# Side-chain changes in a minibinder against TsaE

This site on TsaE, a bacterial tRNA threonylcarbamoyladenosine biosynthesis protein, mixes leucines and tyrosines with glutamates and lysines. A binder must cover the greasy surface without leaving nearby charges short of water or partners. All structures and outcomes here are computed predictions, and none comes from an experiment.

Target: MELGVRIISESVRQTLDIGRAIARNLKKGDIVCLSGQLGSGKTVLAKGIAWGLGINPKDVSSPTFILIRQYHQGSLPLYHFDFYRLKSPQDVLGLGYEEYFYADGVSVIEWPDKLKYLLPEESLDIKLSIKGLRKRLIEFKAGNALQEELLKKIYENIRH

Starting 63-residue binder, the first lead: MTRRERYERYLRNVAKRMIATKEEDPGDGDVTPRDIRLFLRIAERYGVEIPEEDLETLRRYLQ

Modelled complex:
């Protein structure tokens, strides 16, 4: 069974703070996959991650129509993907996306399941679910030993 | 494991996933010949060796 961590967020501010905690533990080449329905807080969490990397969260928006947006003003490059409007994996193959995975920065991917056979490996997989007006369930899945170690560090940071 | 090694493993596993996808649903279009050709060009561009058995299988799907 995969190791899982579940966190309840009661506000936008808490979701941003969770994103900052995640960012403290990210290194070059790390990939974060964000799943969940519209309105579940994926972009807010992505803004929190950006904030933890030293990028002003007000400058961060989902690149829904252009597929990727890059940020270089923080401690690491941030490659923010949004595949909501992706029609087939071949549109990603032509984009040159592979230059960003495992490279000199961090990749944050909204709607990763649209990638199908192109899904990254060794990613930190996070699912967000709506549980109330302001309440969100944030679930961390790790499918390998490296991501399990990262997950333990994130959990410790969030609890303290 | 280096970032380059992670990328190489990822691309080798993409090849296996394309093959598995074709074997599960050979008539339905999640993996097209165009997808396979683009993938093979990417692997060549970045110097990533795909196992010969997998290359042979992918090339059969191009015919």
């Amino acid at each position: 069974m995969e190791l899982g961590v579940r966190i309840i967020s009661e506000s936008v501010r808490q979701t941003l703070d969770i994103g900052r905690a995640i960012a403290r533990n990210l290194k070059k080449g790390d990939i974060v996959c964000l799943s969940g329905q519209l309105g579940s807080g994926k972009t807010v969490l992505a803004k929190g991650i950006a904030w933890g990397l030293g990028i002003n969260p007000k400058d961060v928006s989902s690149p829904t129509f252009i597929l990727i947006r890059q940020y270089h003003q923080g401690s690491l490059p941030l490659y923010h993907f949004d595949f909501y409007r992706l029609k087939s994996p071949q549109d990603v193959l032509g984009l040159g996306y592979e230059e960003y995975f495992y490279a000199d920065g961090v990749s944050v991917i909204e709607w990763p399941d649209k990638l199908k056979y192109l899904l990254p490996e060794e990613s930190l997989d996070i699912k967000l679910s709506i549980k109330g007006l302001r309440k969100r369930l944030i679930e961390f899945k790790a499918g390998n030993a490296l991501q399990e170690e990262l997950l333990k560090k994130i959990y410790e940071n969030i609890r303290h | 494991m280096t970032r380059r090694e992670r990328y190489e493993r990822y691309l080798r596993n993409v090849a296996k996933r394309m093959i598995a996808t074709k074997e599960e649903d050979p008539g339905d279009g999640d993996v097209t010949p165009r997808d396979i050709r683009l993938f093979l060009r990417i692997a060549e561009r970045y110097g990533v060796e795909i196992p010969e058995e997998d290359l042979e299988t992918l090339r059969r799907y191009l015919q």

## Variant 1

The binder mutations are arginine 3 to leucine and arginine 9 to glutamate, in helix 1. Arg3 touches target Lys28, Tyr102 and Ala103, while Arg9 pairs with target Glu122. The predicted effect is negative, with no reliable bound structure. Glu9 may repel its acidic neighbours on the target.

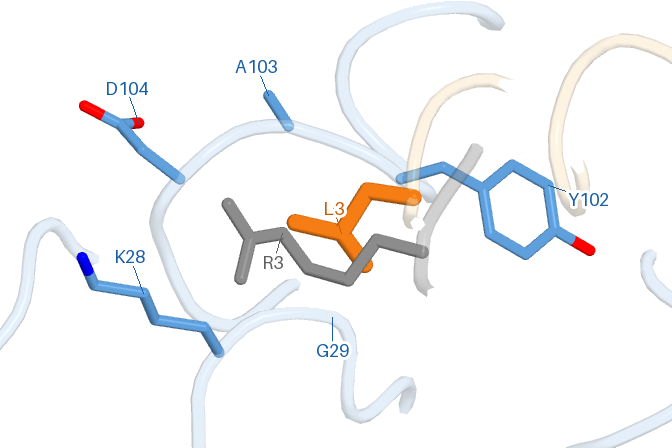
Arginine 3 to leucine near target Lys28 and Tyr102, with the old side chain gray, the new orange and target residues blue. Only one of the repeated predictions is pictured each time, with dashes for its possible hydrogen bonds; a bond that most other predictions lack is treated as absent in the text.

## Variant 2

This variant changes arginine 6 to tryptophan, tyrosine 10 to leucine and tyrosine 46 to arginine. Arg6 pairs with target Glu122, Tyr10 nestles among target Tyr97, Phe101, Tyr102, Leu118 and Pro120, and Tyr46 touches target Glu98. The set is expected to hurt badly. Its placement is uncertain, but lost aromatic packing could contribute.

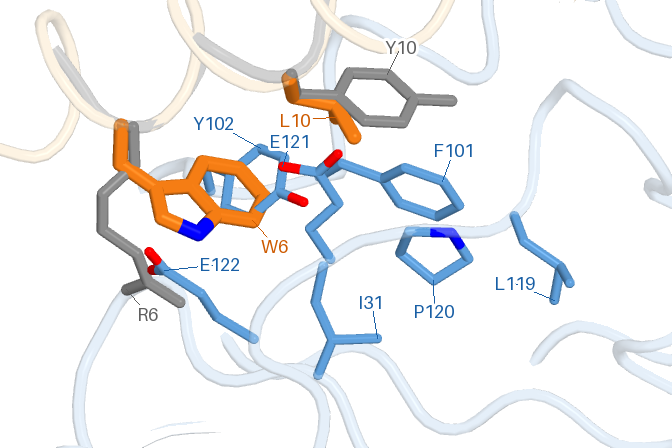
Tyrosine 10 to leucine and arginine 6 to tryptophan, overlaid on the lead near target Tyr102 and Glu122.

## Variant 3

Methionine 18 to isoleucine accompanies leucine 38 to glutamate. Met18 rests on target Tyr117, and Leu38, in helix 2, on target Leu93. Predicted affinity falls sharply. No dependable complex emerges, though pressing a carboxylate against leucine is probably costly.

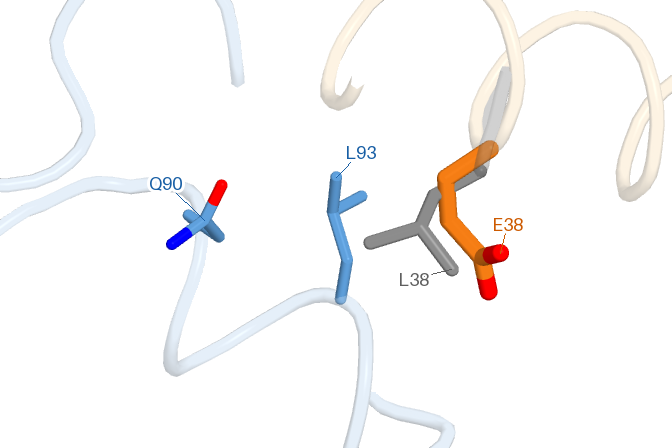
Leucine 38 to glutamate beside target Gln90 and Leu93.

## Variant 4

Arginine 6 to aspartate and leucine 38 to serine alter the partners of target Glu122 and Leu93. The predicted effect is strongly negative, and the binding mode is unresolved. Charge repulsion and lost hydrophobic cover are both plausible causes.

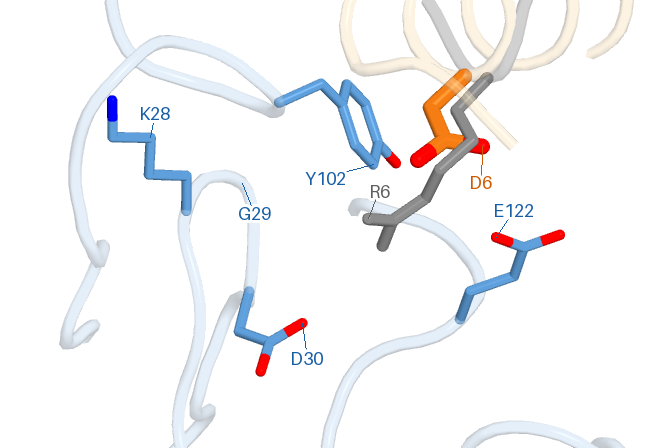
Arginine 6 to aspartate, overlaid on the lead near target Tyr102 and Glu122.

## Variant 5

The mutations are arginine 3 to alanine, tyrosine 10 to asparagine and asparagine 13 to aspartate. Arg3 and Tyr10 touch target Tyr102, and Asn13 hydrogen-bonds to target Glu121. Affinity is expected to drop greatly. The new contacts are uncertain, but smaller side chains probably sacrifice packing, and Asp13 may repel Glu121.

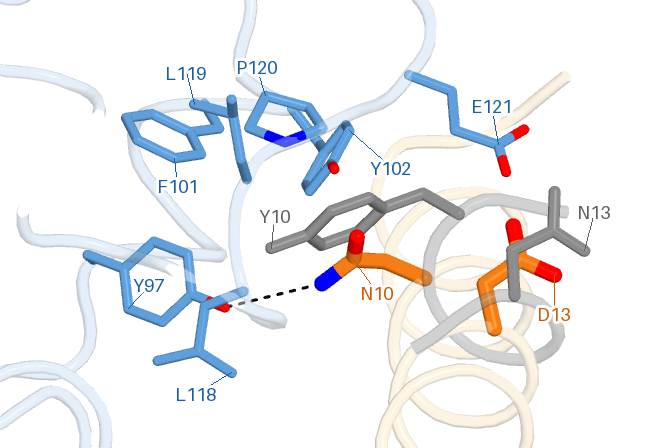
Tyrosine 10 to asparagine and asparagine 13 to aspartate near target Tyr102 and Glu121.

## Variant 6

Arginine 3 to aspartate and methionine 18 to glycine replace residues touching target Lys28 and Tyr117, respectively. The pair is expected to hurt severely and gives no trustworthy pose. Glycine may both loosen helix 1 and uncover Tyr117.

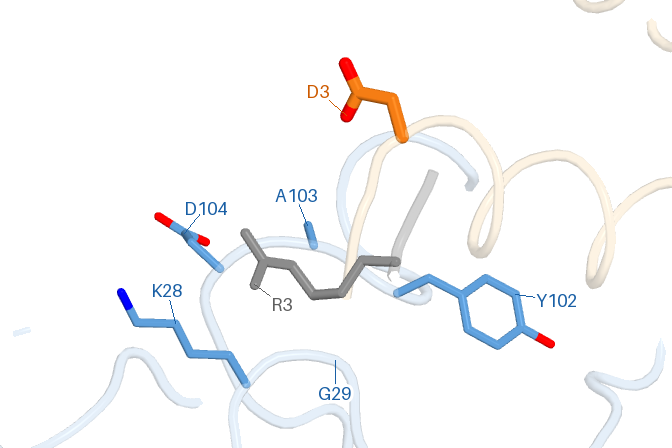
Arginine 3 to aspartate, overlaid on the lead near target Lys28 and Asp104.

## Variant 7

Valine 14 to isoleucine joins arginine 17 to tryptophan. Val14 touches target Leu118, while Arg17 engages target Glu121 and the backbone of Tyr117 and Leu119. The predicted loss is large. The complex is poorly defined, but tryptophan cannot form arginine's salt bridge, which may matter.

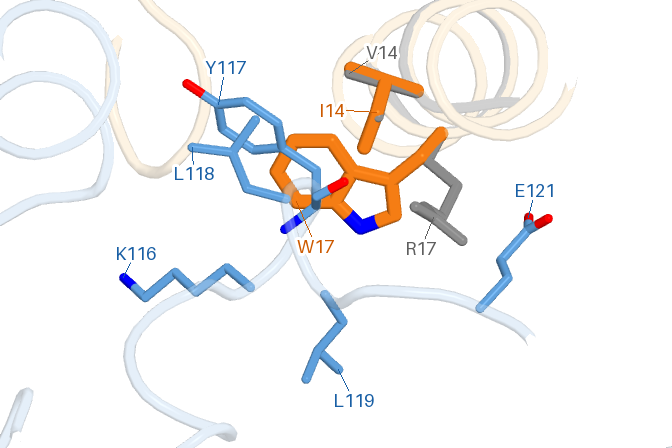
Arginine 17 to tryptophan and valine 14 to isoleucine, overlaid on the lead near target Tyr117 and Leu118.

## Variant 8

This variant changes arginine 6 to tyrosine, methionine 18 to arginine and arginine 34 to glutamine. On the target, Arg6 meets Glu122, Met18 meets Tyr117, and Arg34 grazes Gln90. The combination is expected to reduce affinity greatly. Without a reliable structure, the lost charge at position 6 is only one suspect.

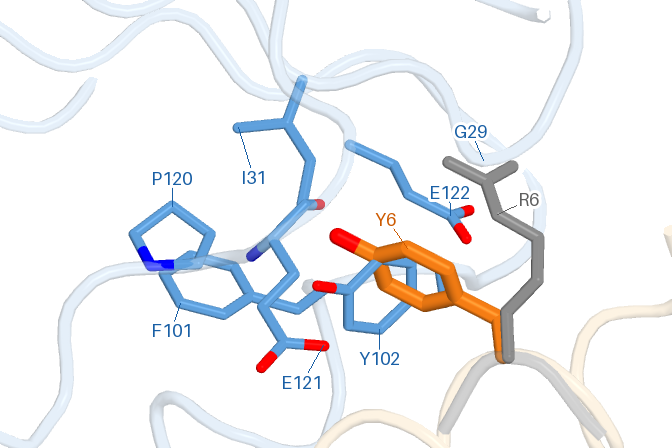
Arginine 6 to tyrosine, overlaid on the lead near target Tyr102 and Glu122.

## Variant 9

Arginine 17 to lysine and tyrosine 46 to glutamine alter the partners of target Glu121 and Glu98. Together they are expected to enhance affinity greatly, and this variant replaces the start as the current lead.

Lys17 keeps the salt bridge and the bond to target Leu119's backbone, while Gln46 only brushes Glu98. Binder Arg6 gains a salt bridge to target Asp30. A smaller polar residue may suit the acidic surface at position 46, but neither mutation is tested alone.

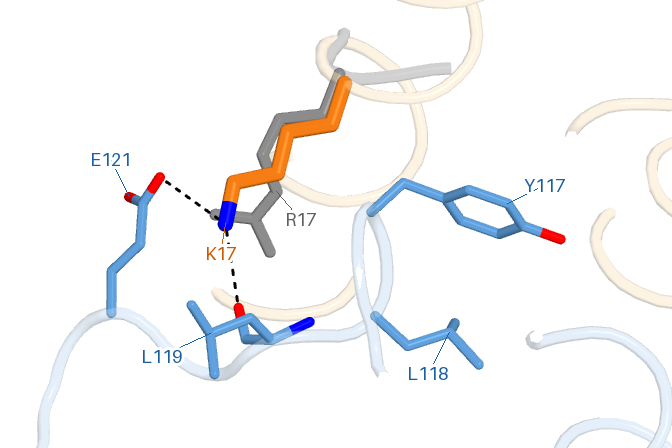
Arginine 17 to lysine beside target Tyr117, Leu119 and Glu121.

## Variant 10

Arginine 3 to aspartate comes with aspartate 35 to tyrosine. Arg3 contacts target Lys28, Tyr102 and Ala103, and Asp35, in helix 2, lies against target Gln90 and Leu93. The predicted effect is strongly negative, leaving the pose uncertain. Tyrosine may crowd the interface, or Asp3 may disfavor the acidic surroundings.

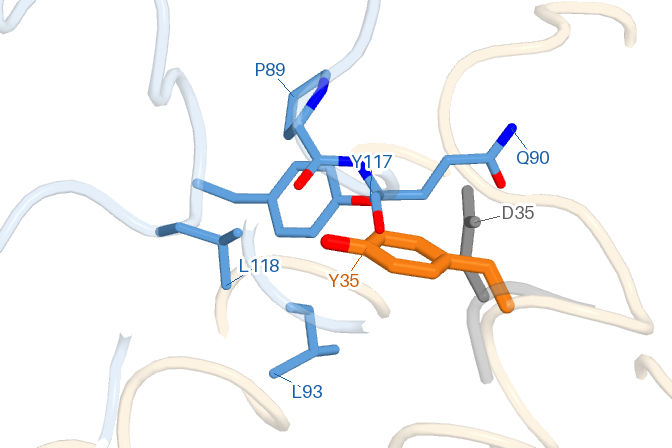
Aspartate 35 to tyrosine near target Gln90, Leu93 and Tyr117.

## Variant 11

The mutations are arginine 3 to leucine, arginine 9 to alanine and lysine 17 to arginine. The old residues bond to target Ala103, Glu122 and Glu121, respectively. Predicted affinity is essentially unchanged, so the current lead stays.

Leu3 touches target Lys28, Ala9 has no lasting contact, and Arg17 regains the bond to target Tyr117's backbone. Gains and losses may cancel.

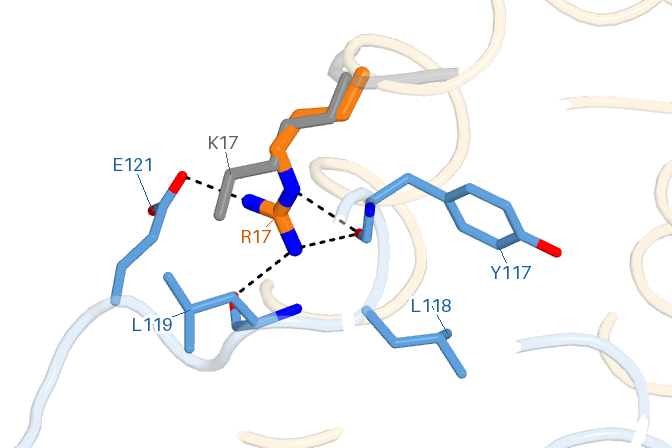
Lysine 17 to arginine beside target Tyr117 and Glu121.

## Variant 12

This variant combines arginine 3 to leucine, glycine 27 to asparagine and isoleucine 42 to threonine. Arg3 contacts target Lys28, Tyr102 and Ala103, Gly27 sits in a loop with no stable target partner, and Ile42 touches target Glu98. The set is expected to help greatly and becomes the current lead.

Leu3 rests on Lys28, Asn27 stays unengaged, and Thr42 meets target Leu93. Binder Tyr7 gains a hydrogen bond to Glu98, but it does so in variant 11 too, so the contacts do not clearly explain the gain.

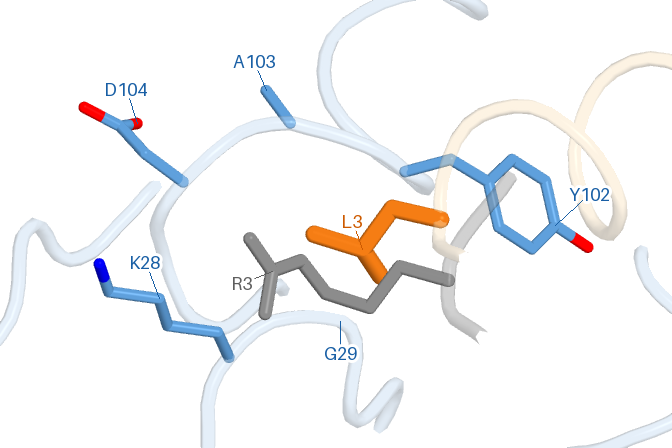
Arginine 3 to leucine near target Lys28, Tyr102 and Ala103.

## Variant 13

Tyrosine 7 to histidine accompanies methionine 18 to phenylalanine. Tyr7 spans target Glu98, Glu99 and Tyr102, and Met18 touches target Tyr117. Predicted affinity drops steeply. Phe18 still meets Tyr117, whereas His7 keeps only Glu98, without the hydrogen bond, suggesting that histidine is too short.

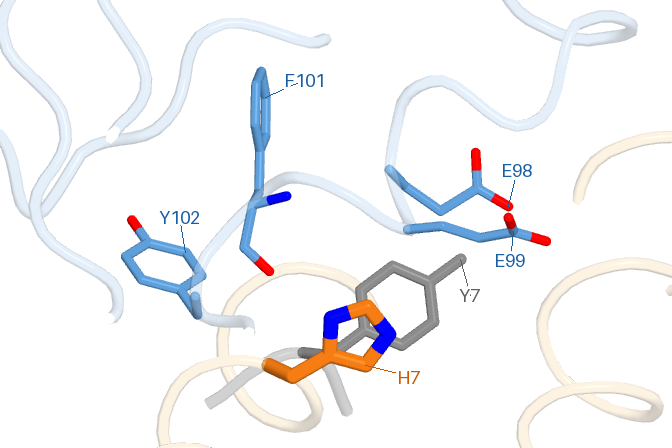
Tyrosine 7 to histidine near target Glu98, Glu99 and Tyr102.

## Variant 14

Lysine 17 to arginine is paired with aspartate 35 to alanine. Lys17 bonds to target Leu119 and Glu121, and Asp35 now hydrogen-bonds to target Gln90 and Tyr117. The predicted effect is positive, and both mutations enter the current lead.

Arg17 adds a bond to Tyr117's backbone, Ala35 touches Gln90, and binder Leu38 reaches target Gly94. Since Arg17 also appears in the neutral variant 11, removing a partly buried charge at position 35 may contribute.

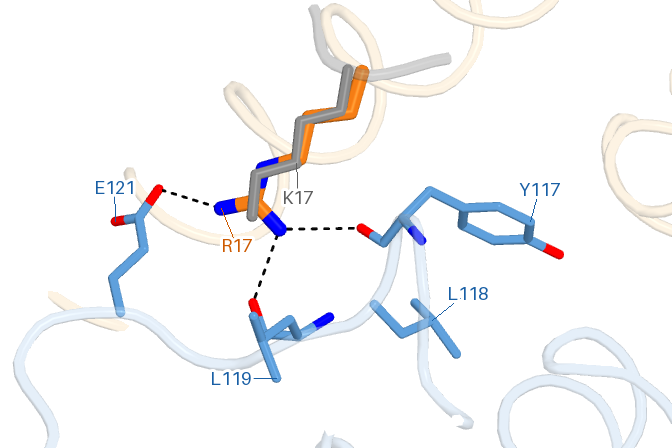
Lysine 17 to arginine near target Tyr117, Leu119 and Glu121.

## Variant 15

The mutations are arginine 9 to lysine and tyrosine 10 to arginine. Arg9 pairs with target Glu121 and Glu122, while Tyr10 lies among target Glu98, Phe101, Tyr102, Leu118 and Pro120. They are expected to hurt badly.

Lys9 retains only Glu122. Arg10 keeps a hydrogen bond to Leu118's backbone but loses Phe101 and Pro120, so a charged chain probably fills this hydrophobic hollow poorly.

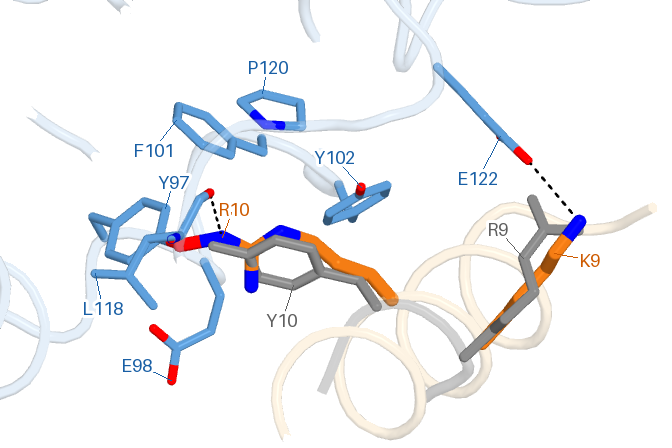
Tyrosine 10 to arginine and arginine 9 to lysine near target Phe101, Tyr102 and Glu122.

## Variant 16

Tyrosine 10 to methionine joins phenylalanine 39 to methionine. Tyr10 fills the same hollow, and Phe39 skims target Leu93. The pair is expected to reduce affinity.

Met39 settles against Leu93, but Met10 touches only target Glu98 and Tyr102. Hydrophobicity alone seems not to replace tyrosine's ring and hydroxyl.

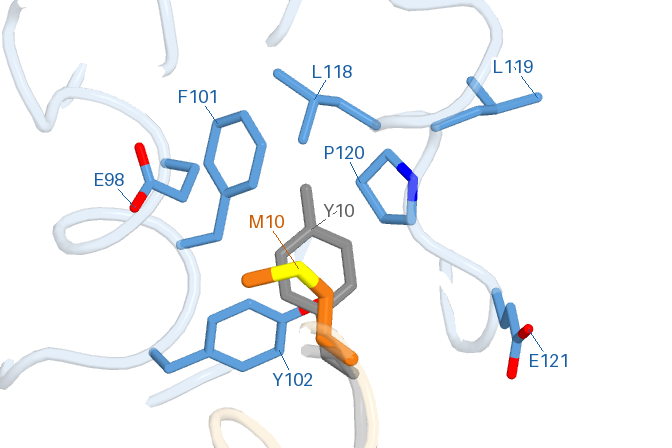
Tyrosine 10 to methionine near target Glu98, Tyr102 and Leu118.

## The best design and what TsaE favors

Variant 14 is best overall, with a confidently modelled interface and far better predicted binding than the start. It carries Leu3, Asn27, Ala35, Thr42 and Gln46, with Arg17 restored.

Final sequence: MTLRERYERYLRNVAKRMIATKEEDPNDGDVTPRAIRLFLRTAERQGVEIPEEDLETLRRYLQ

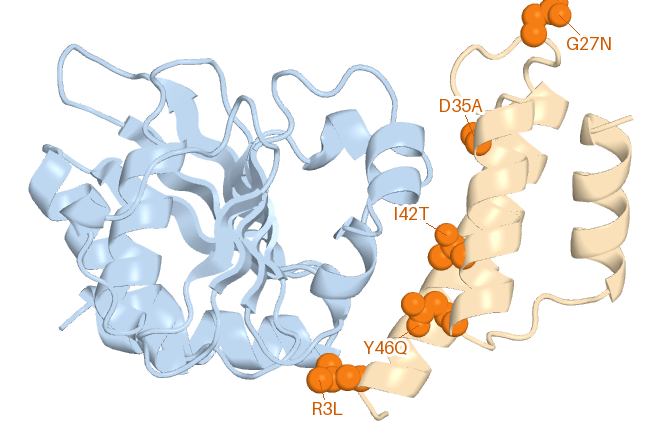
The final complex, with the target pale blue, the binder pale orange and side chains differing from the start as orange spheres.

The predictions favor an interface carried by helix 1. Binder Tyr7 spans target Glu98, Glu99 and Tyr102, and Tyr10 combines aromatic packing with a bond to target Leu118's backbone. Positive side chains at binder positions 6 and 17, supported by Arg9 and Asn13, complement target Glu121 and Glu122. Hydrophobic binder residues 14, 18 and 38 cover target Leu118, Tyr117 and Leu93. In helix 2, the favored combination is small at 35 and neutral but polar at 42 and 46.

The predictions disfavor replacing either tyrosine, placing acids at binder positions 3, 6, 9, 13 or 38, and adding aromatic bulk at 6, 17 or 35. Because every variant combines mutations, each single-position preference remains an inference.